Engineer: The target is the endoribonuclease YbeY from Helicobacter.

Target sequence: MQTQYTKSSPMPRLDIDENSPYKQQLEKLLLEILNLGLIKGDFSHCNLEVVFVDSKTMREINRTHRGKDSTTDVLSFPLECDFDFQSLDDTAPFERLLGSIVINTELAKAMSESYNHTLIDEISLLFIHGFLHILGYDHEVDNGEQRALEQCIIESIGLKQSLIVRVQGD

Starting minibinder: SMEDAISEYIRLLELAESAFIKKVKENKGDEKMYEKLLKQYESVLVNIYLRFLRKANAARAEAEAAQ

The two are predicted to dock like this:
């Protein structure tokens, strides 16, 4: 049998502050997500930025970019664009930036307490949500496809059941 | 350094604006393309800001370690 995809798709490199307590867990999580085979794509030679901020910084980003003077738990910013930004003046442009996921750790902690799971449990959900959005899923205009995929990922990897409740309550 | 972070931030903003304007001009009169490009440009501006934040924070941490 001939297969065109017998070689593994490498995962994107996660660009996270090396001193972050979440880096190793999110790298493991991303590998687990991709190993499910639910997400198609060629992630060779690309990276995915993850930035952790407080509520004040998230509010500033949300106000400046989305015109909302409020904070939120996660924002994501796909960098796929039709004008040639990434190659204009990067002296070593050997990785394609998929985009950025911005996670509000203060609100993540509050939500983890509200749903009675750990901070890293909540951050894992926010990462899954942001990653799917980077890939083009958009629950604000879909028919529930993103939420269904999030639930499937949570269940297949064996993450906390409270995260299913969290997805449904959003 | 903080000066390097600020200089890169300004440079990237100028490059992004120039690339955006060029693409808008190439597609003059196409309202759907303009709306798409504007949305993309807004995401690019946030990505540039996030890069600045990380570099500025690293510069601040380095300066504090030298104290």
């Amino acid at each position: 049998m001939q297969t065109q995809y017998t070689k593994s798709s490498p995962m994107p490199r996660l660009d996270i502050d090396e001193n972050s307590p979440y880096k190793q867990q999110l790298e493991k999580l991303l590998l687990e997500i991709l190993n499910l085979g639910l997400i198609k794509g060629d992630f060779s030679h690309c990276n995915l930025e993850v930035v952790f901020v407080d509520s004040k910084t998230m509010r500033e980003i949300n106000r400046t970019h989305r015109g909302k003077d409020s904070t939120t738990d996660v924002l994501s910013f796909p960098l796929e664009c039709d004008f040639d930004f990434q190659s204009l003046d990067d002296t070593a442009p050997f990785e394609r930036l998929l985009g950025s996921i911005v996670i509000n750790t203060e609100l993540a902690k509050a939500m983890s307490e509200s749903y009675n799971h750990t901070l890293i449990d909540e951050i894992s959900l926010l990462f899954i949500h942001g990653f799917l959005h980077i890939l083009g899923y958009d629950h604000e205009v879909d028919n529930g496809e993103q939420r269904a995929l999030e639930q499937c990922i949570i269940e297949s990897i064996g993450l906390k059941q409270s995260l299913i409740v969290r997805v449904q309550g959003d | 350094s903080m000066e390097d972070a600020i200089s890169e931030y300004i440079r990237l903003l100028e490059l992004a604006e120039s690339a955006f304007i060029k693409k808008v001009k190439e597609n003059k009169g196409d309202e759907k393309m303009y709306e798409k490009l504007l949305k993309q440009y807004e995401s690019v501006l946030v990505n540039i800001y996030l890069r600045f934040l990380r570099k500025a924070n690293a510069a601040r941490a380095e300066a504090e370690a030298a104290q």

Analyst: All structures here, and every gain, loss or lack of change, are computed rather than measured.

Engineer: The first step puts histidine in place of Gln40, in the binder's second helix. The glutamine lies against the target's Cys81 and hydrogen-bonds to Asp82.

Analyst: The variant is predicted to bind worse, with no reliable placement on the target. A rigid ring probably cannot reproduce the glutamine's reach into this loop.

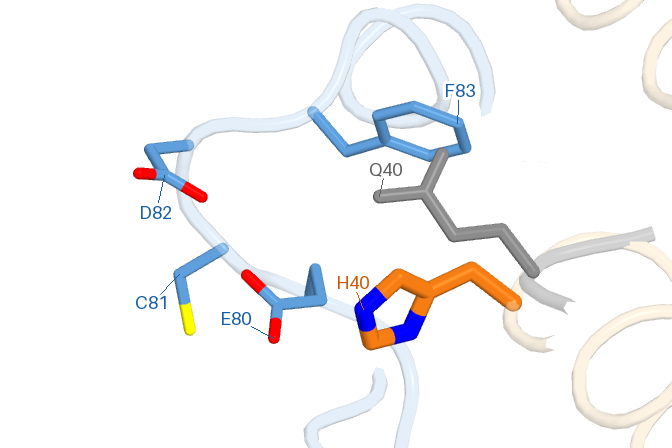
Histidine in place of Gln40 near target residues Glu80 to Phe83, with the old side chain gray, the new one orange and the target's residues blue. Each close-up shows one of several predicted models, with close polar atoms joined by dashes; some don't hold up in repeat predictions, and the text doesn't count them.

Engineer: What about glutamate in place of Ile10, a first-helix residue with no stable target contact?

Analyst: Predicted binding is improved, and this becomes the working design. Glu10 makes no stable contact either. The binder's Arg11 gains a salt bridge to the target's Asp90 while other contacts lapse, so the cause is unclear.

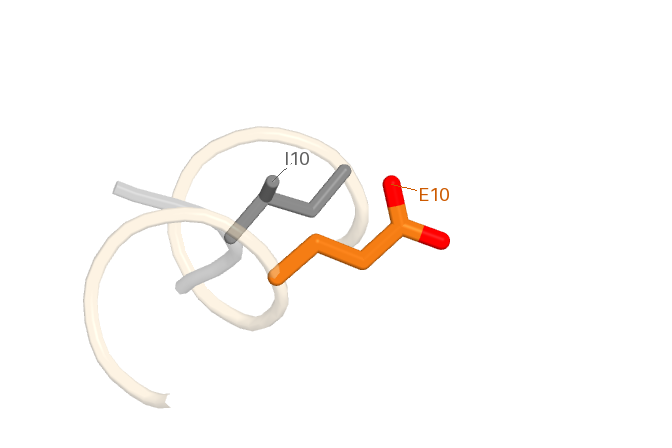
Glutamate in place of Ile10, with no target residue close enough to draw.

Engineer: And arginine in place of Leu50, which rests on the target's Val51 and Val102?

Analyst: That is predicted to weaken binding sharply, and no dependable pose emerges. Those strand valines form a hydrophobic patch where burying a charge is probably costly.

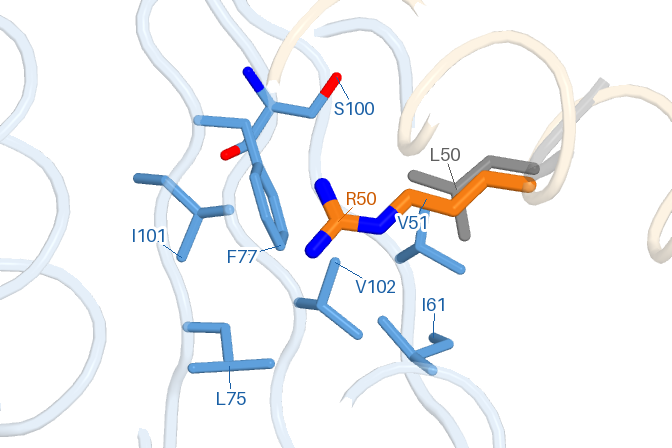
Arginine in place of Leu50, overlaid on the earlier pose near the target's Val51, Phe77 and Val102.

Engineer: Binder Leu15 touches the target's Phe85, Leu88 and Asp89. What does isoleucine in its place do?

Analyst: Predicted binding is reduced. Ile15 keeps only Leu88, perhaps because branching next to the backbone limits its reach.

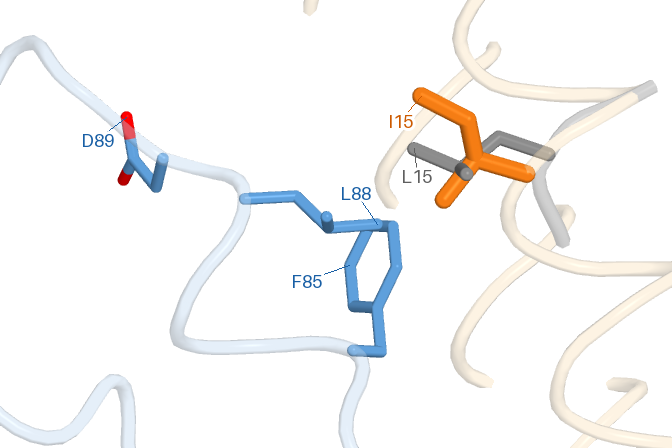
Isoleucine in place of Leu15, beside the target's Phe85, Leu88 and Asp89.

Engineer: How about valine in place of Ala16, which sits against the target's Phe85?

Analyst: It is predicted to bind much worse, and its placement is uncertain. There may be little room beside that ring, and valine also favors helices less than alanine does.

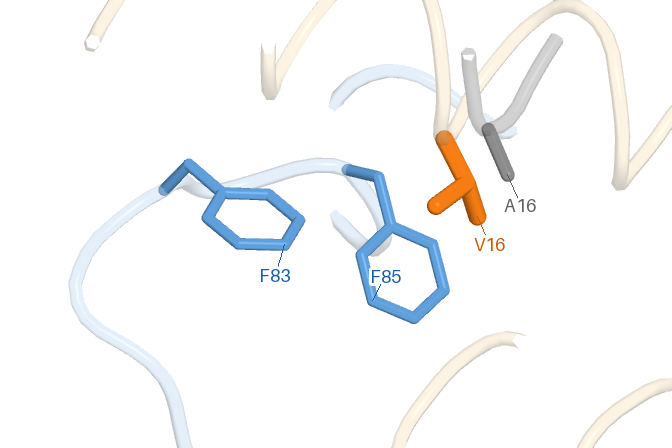
Valine in place of Ala16, near the target's Phe83 and Phe85.

Engineer: Suppose we have glutamine in place of Arg11, which forms that salt bridge with the target's Asp90.

Analyst: Predicted binding is greatly reduced, with no trustworthy pose. A neutral amide cannot form a salt bridge, so positive charge near this acidic loop seems to matter.

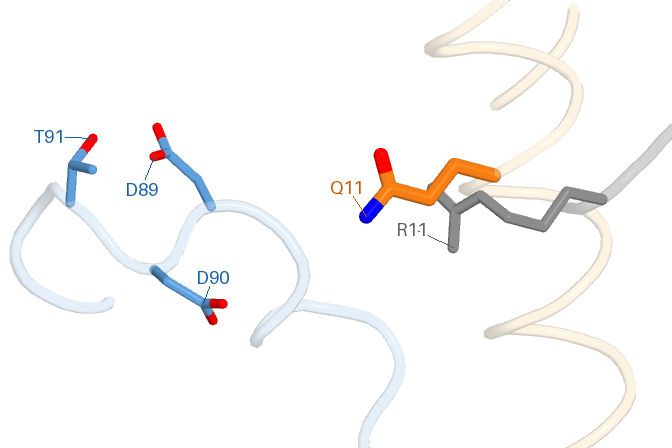
Glutamine in place of Arg11, near the target's Asp89, Asp90 and Thr91.

Engineer: Its neighbor Leu12 leans on the target's Asp89. What happens with glutamate in place of Leu12?

Analyst: The mutation is predicted to weaken binding. Glu12 finds no lasting partner, the binder shifts, and the salt bridge from its Arg11 is lost despite some gains along the second helix. Repulsion from the target's aspartates is a plausible cause.

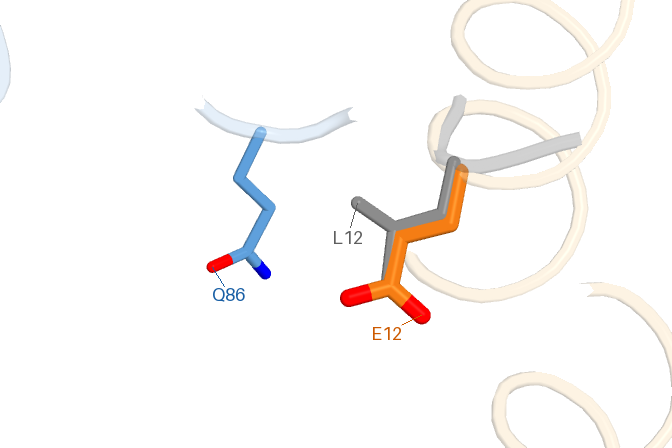
Glutamate in place of Leu12 near the target's Gln86, with the old binder overlaid on the new pose.

Engineer: And asparagine in place of Leu37, which only grazes the target's Asp82 and Phe83?

Analyst: That variant is predicted to bind worse and has no well-defined position. Such light contacts hardly explain it, though asparagine may destabilize the binder's helix.

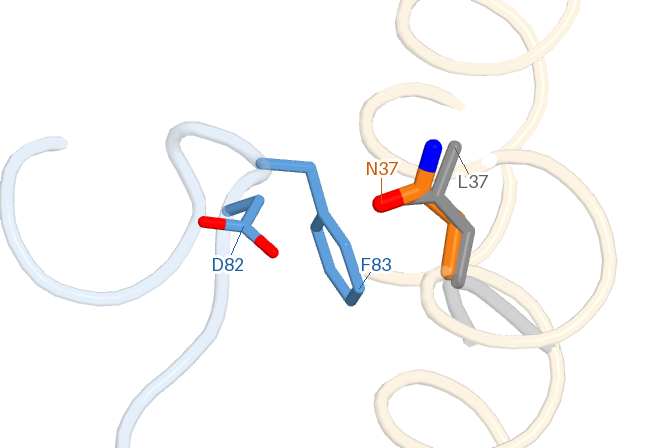
Asparagine in place of Leu37, overlaid on the earlier pose near the target's Asp82 and Phe83.

Engineer: What about lysine in place of Glu8, which just brushes the target's Thr91?

Analyst: Predicted binding is essentially unchanged, so Glu8 stays. Lys8 forms a salt bridge with the target's Asp90, but losses elsewhere, including contact between binder Leu15 and target Phe85, may offset the gains.

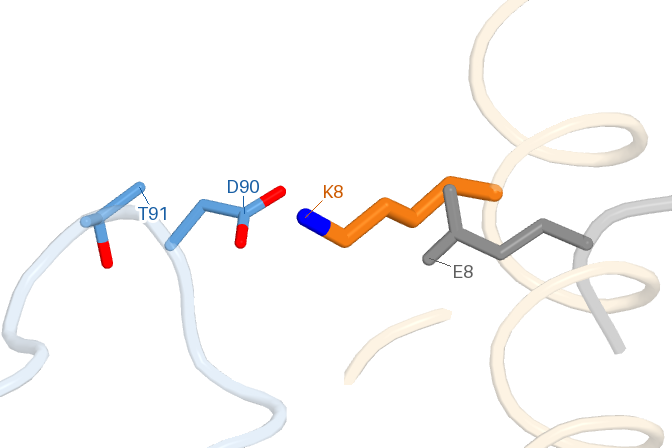
Lysine in place of Glu8, near the target's Asp90 and Thr91.

Engineer: Binder Ala19 also meets the target's Phe85. How does arginine in its place fare?

Analyst: It is predicted to bind far worse, with no convincing arrangement of the complex. A long, charged side chain probably crowds a spot where the helix approaches the aromatic ring closely.

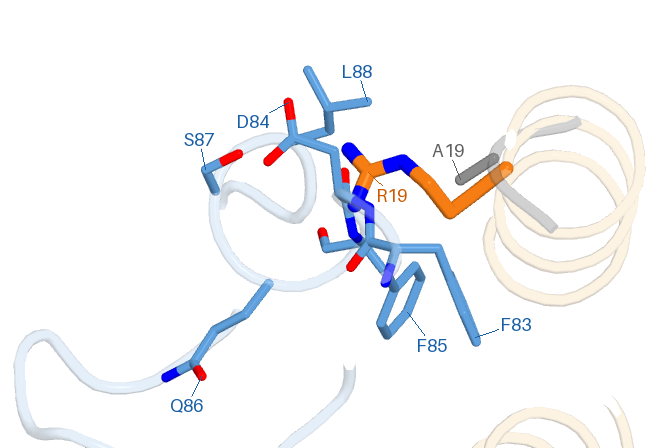
Arginine in place of Ala19, overlaid on the earlier pose near target residues Phe83 to Leu88.

Engineer: Take glutamine in place of Asn57, which lies late in the second helix without a persistent target contact.

Analyst: This is predicted to strengthen binding and joins Glu10 in the working design. Gln57 lightly touches the target strand from Val51 to Val53. The binder's Gln40 and Ser43 gain contact with target Glu80, while contacts with target Phe83 recede. Glutamine's extra length and greater helix preference may both help.

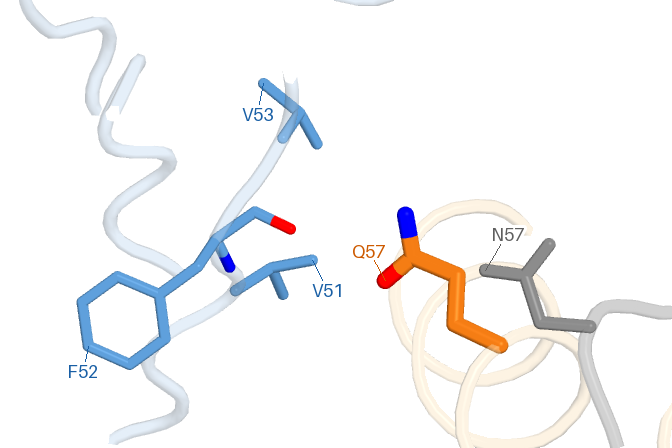
Glutamine in place of Asn57, beside the target's Val51, Phe52 and Val53.

Engineer: What about glutamate in place of Gln40? The glutamine now touches the target's Glu80 and Cys81 and hydrogen-bonds to Asp82.

Analyst: Predicted binding is greatly improved, so the working design takes Glu40. It keeps Glu80 and Cys81, adds Phe83, and hydrogen-bonds to the backbone of Asp82. Binder Arg51 also gains a salt bridge with target Glu49. Unlike histidine, glutamate preserves glutamine's shape, and its carboxylate is a strong acceptor for a backbone NH. That may outweigh the like charge on Asp82.

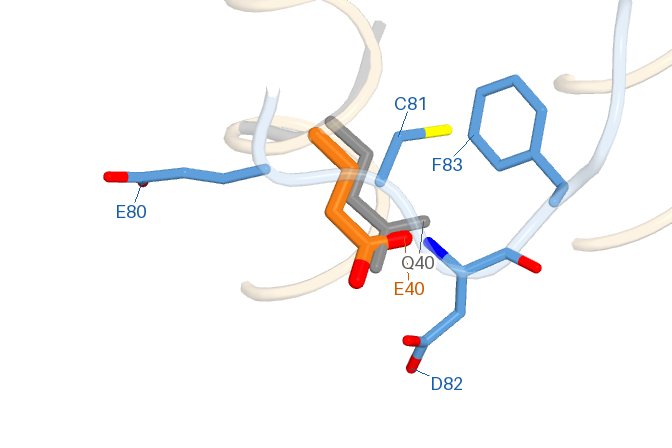
Glutamate in place of Gln40, against target residues Glu80 to Phe83.

Engineer: Binder Asn47 hydrogen-bonds to the target's Phe77 backbone and to Ser100, and touches Leu79 and Leu97. What does valine in its place do?

Analyst: It is predicted to weaken binding severely. Val47 retains only Leu97, and the binder's Arg51 loses its bridge to target Glu49. Valine's side chain cannot hydrogen-bond, which likely leaves the target's polar groups unsatisfied.

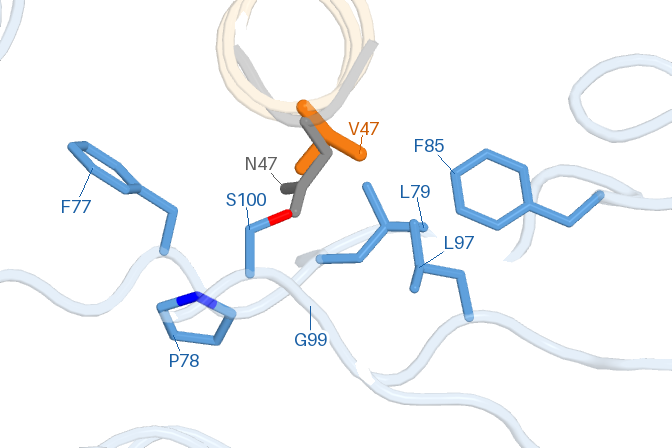
Valine in place of Asn47, near the target's Phe77, Leu79, Leu97 and Ser100.

Engineer: And leucine in place of Arg54? The arginine bridges to the target's Glu49, hydrogen-bonds to the Asp15 backbone, and lies along Ile16 and Val51.

Analyst: The result is predicted to bind much worse. Leu54 touches target residues Asp15 to Asp17, but both polar links vanish, as does binder Arg51's bridge to Asp15. This acidic patch apparently needs more than hydrophobic contact.

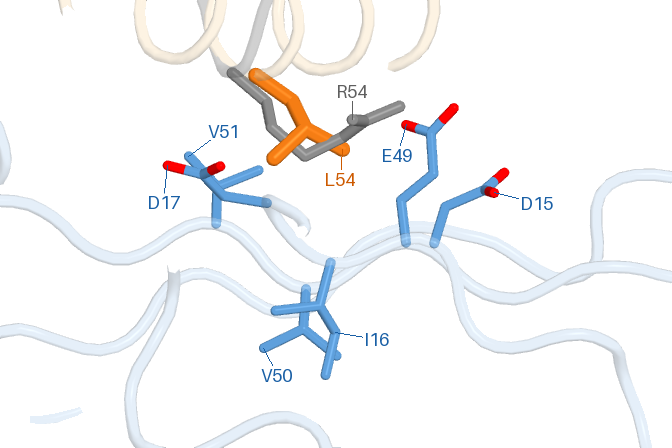
Leucine in place of Arg54, near the target's Asp15, Ile16, Asp17 and Glu49.

Engineer: What about methionine in place of Leu15, which by now only skims the target's Phe85?

Analyst: Predicted binding is about the same, and leucine stays. Met15 sits more firmly on Phe85, to no evident benefit. Like leucine, and unlike isoleucine, it is unbranched next to the backbone, which may explain the tolerance.

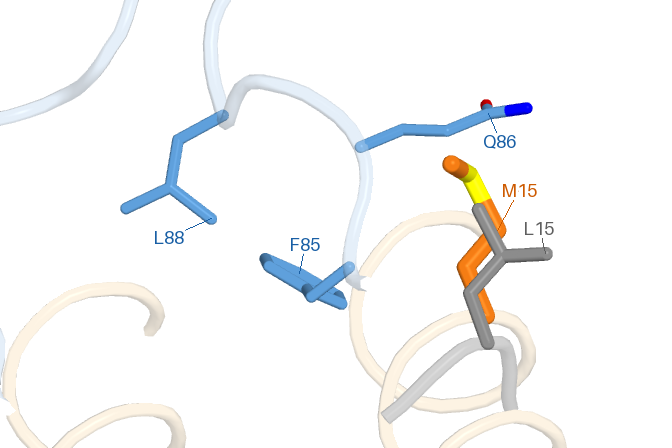
Methionine in place of Leu15, near the target's Phe85, Gln86 and Leu88.

Engineer: And leucine in place of Tyr41, which is in marginal contact with the target's Phe83?

Analyst: It is predicted to bind about as well, and is not kept. Leu41 is just as peripheral, although binder Phe20 and Ile48 gain contact with target Phe83 and Phe85, respectively. The tyrosine ring seems dispensable.

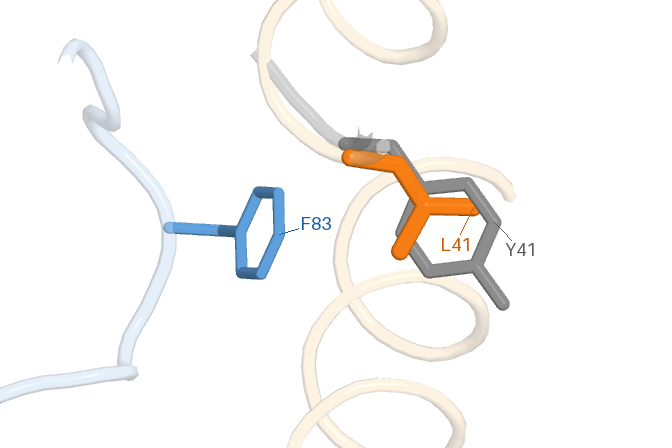
Leucine in place of Tyr41, near the target's Phe83.

Engineer: How about lysine in place of Arg11, which no longer holds any consistent target contact?

Analyst: Predicted binding is effectively unchanged, so arginine remains. Lys11 forms a salt bridge with the target's Asp89. Keeping the positive charge may be what separates it from glutamine, though that mutation was in an earlier design.

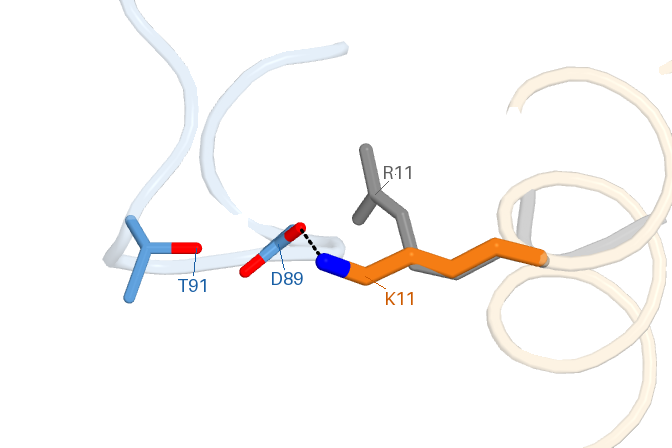
Lysine in place of Arg11, near the target's Asp89 and Thr91.

Engineer: Which design comes out best?

Analyst: The one carrying Glu10, Glu40 and Gln57. It is predicted to bind far better than the starting design, with a confidently modelled interface.

Final sequence: SMEDAISEYERLLELAESAFIKKVKENKGDEKMYEKLLKEYESVLVNIYLRFLRKAQAARAEAEAAQ

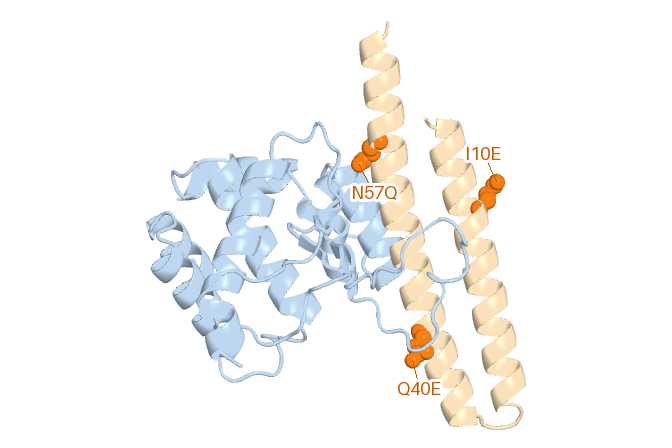
The final complex, with the target pale blue, the binder pale orange and the side chains that differ from the start as orange spheres.

Engineer: So what does this target want from a binder?

Analyst: The predictions favor an interface carried mainly by the binder's second helix. They favor glutamate at 40 to engage the target's Asp82 backbone, asparagine at 47 to hydrogen-bond with Phe77 and Ser100, and hydrophobic leucine at 50 against Phe77 and Val102. Binder arginines at 51 and 54 complement the target's Asp15 and Glu49, and glutamine at 57 reaches its Phe52 backbone in the final model.

On the binder's first helix, they favor small residues at 16 and 19, a positive charge at 11, leucine or methionine at 15 and, for unclear reasons, glutamate at 10. They disfavor added bulk beside the target's Phe85, an acid at binder position 12, asparagine at 37, histidine at 40, a buried charge at 50, and hydrophobic replacements for the polar anchors at 47 and 54.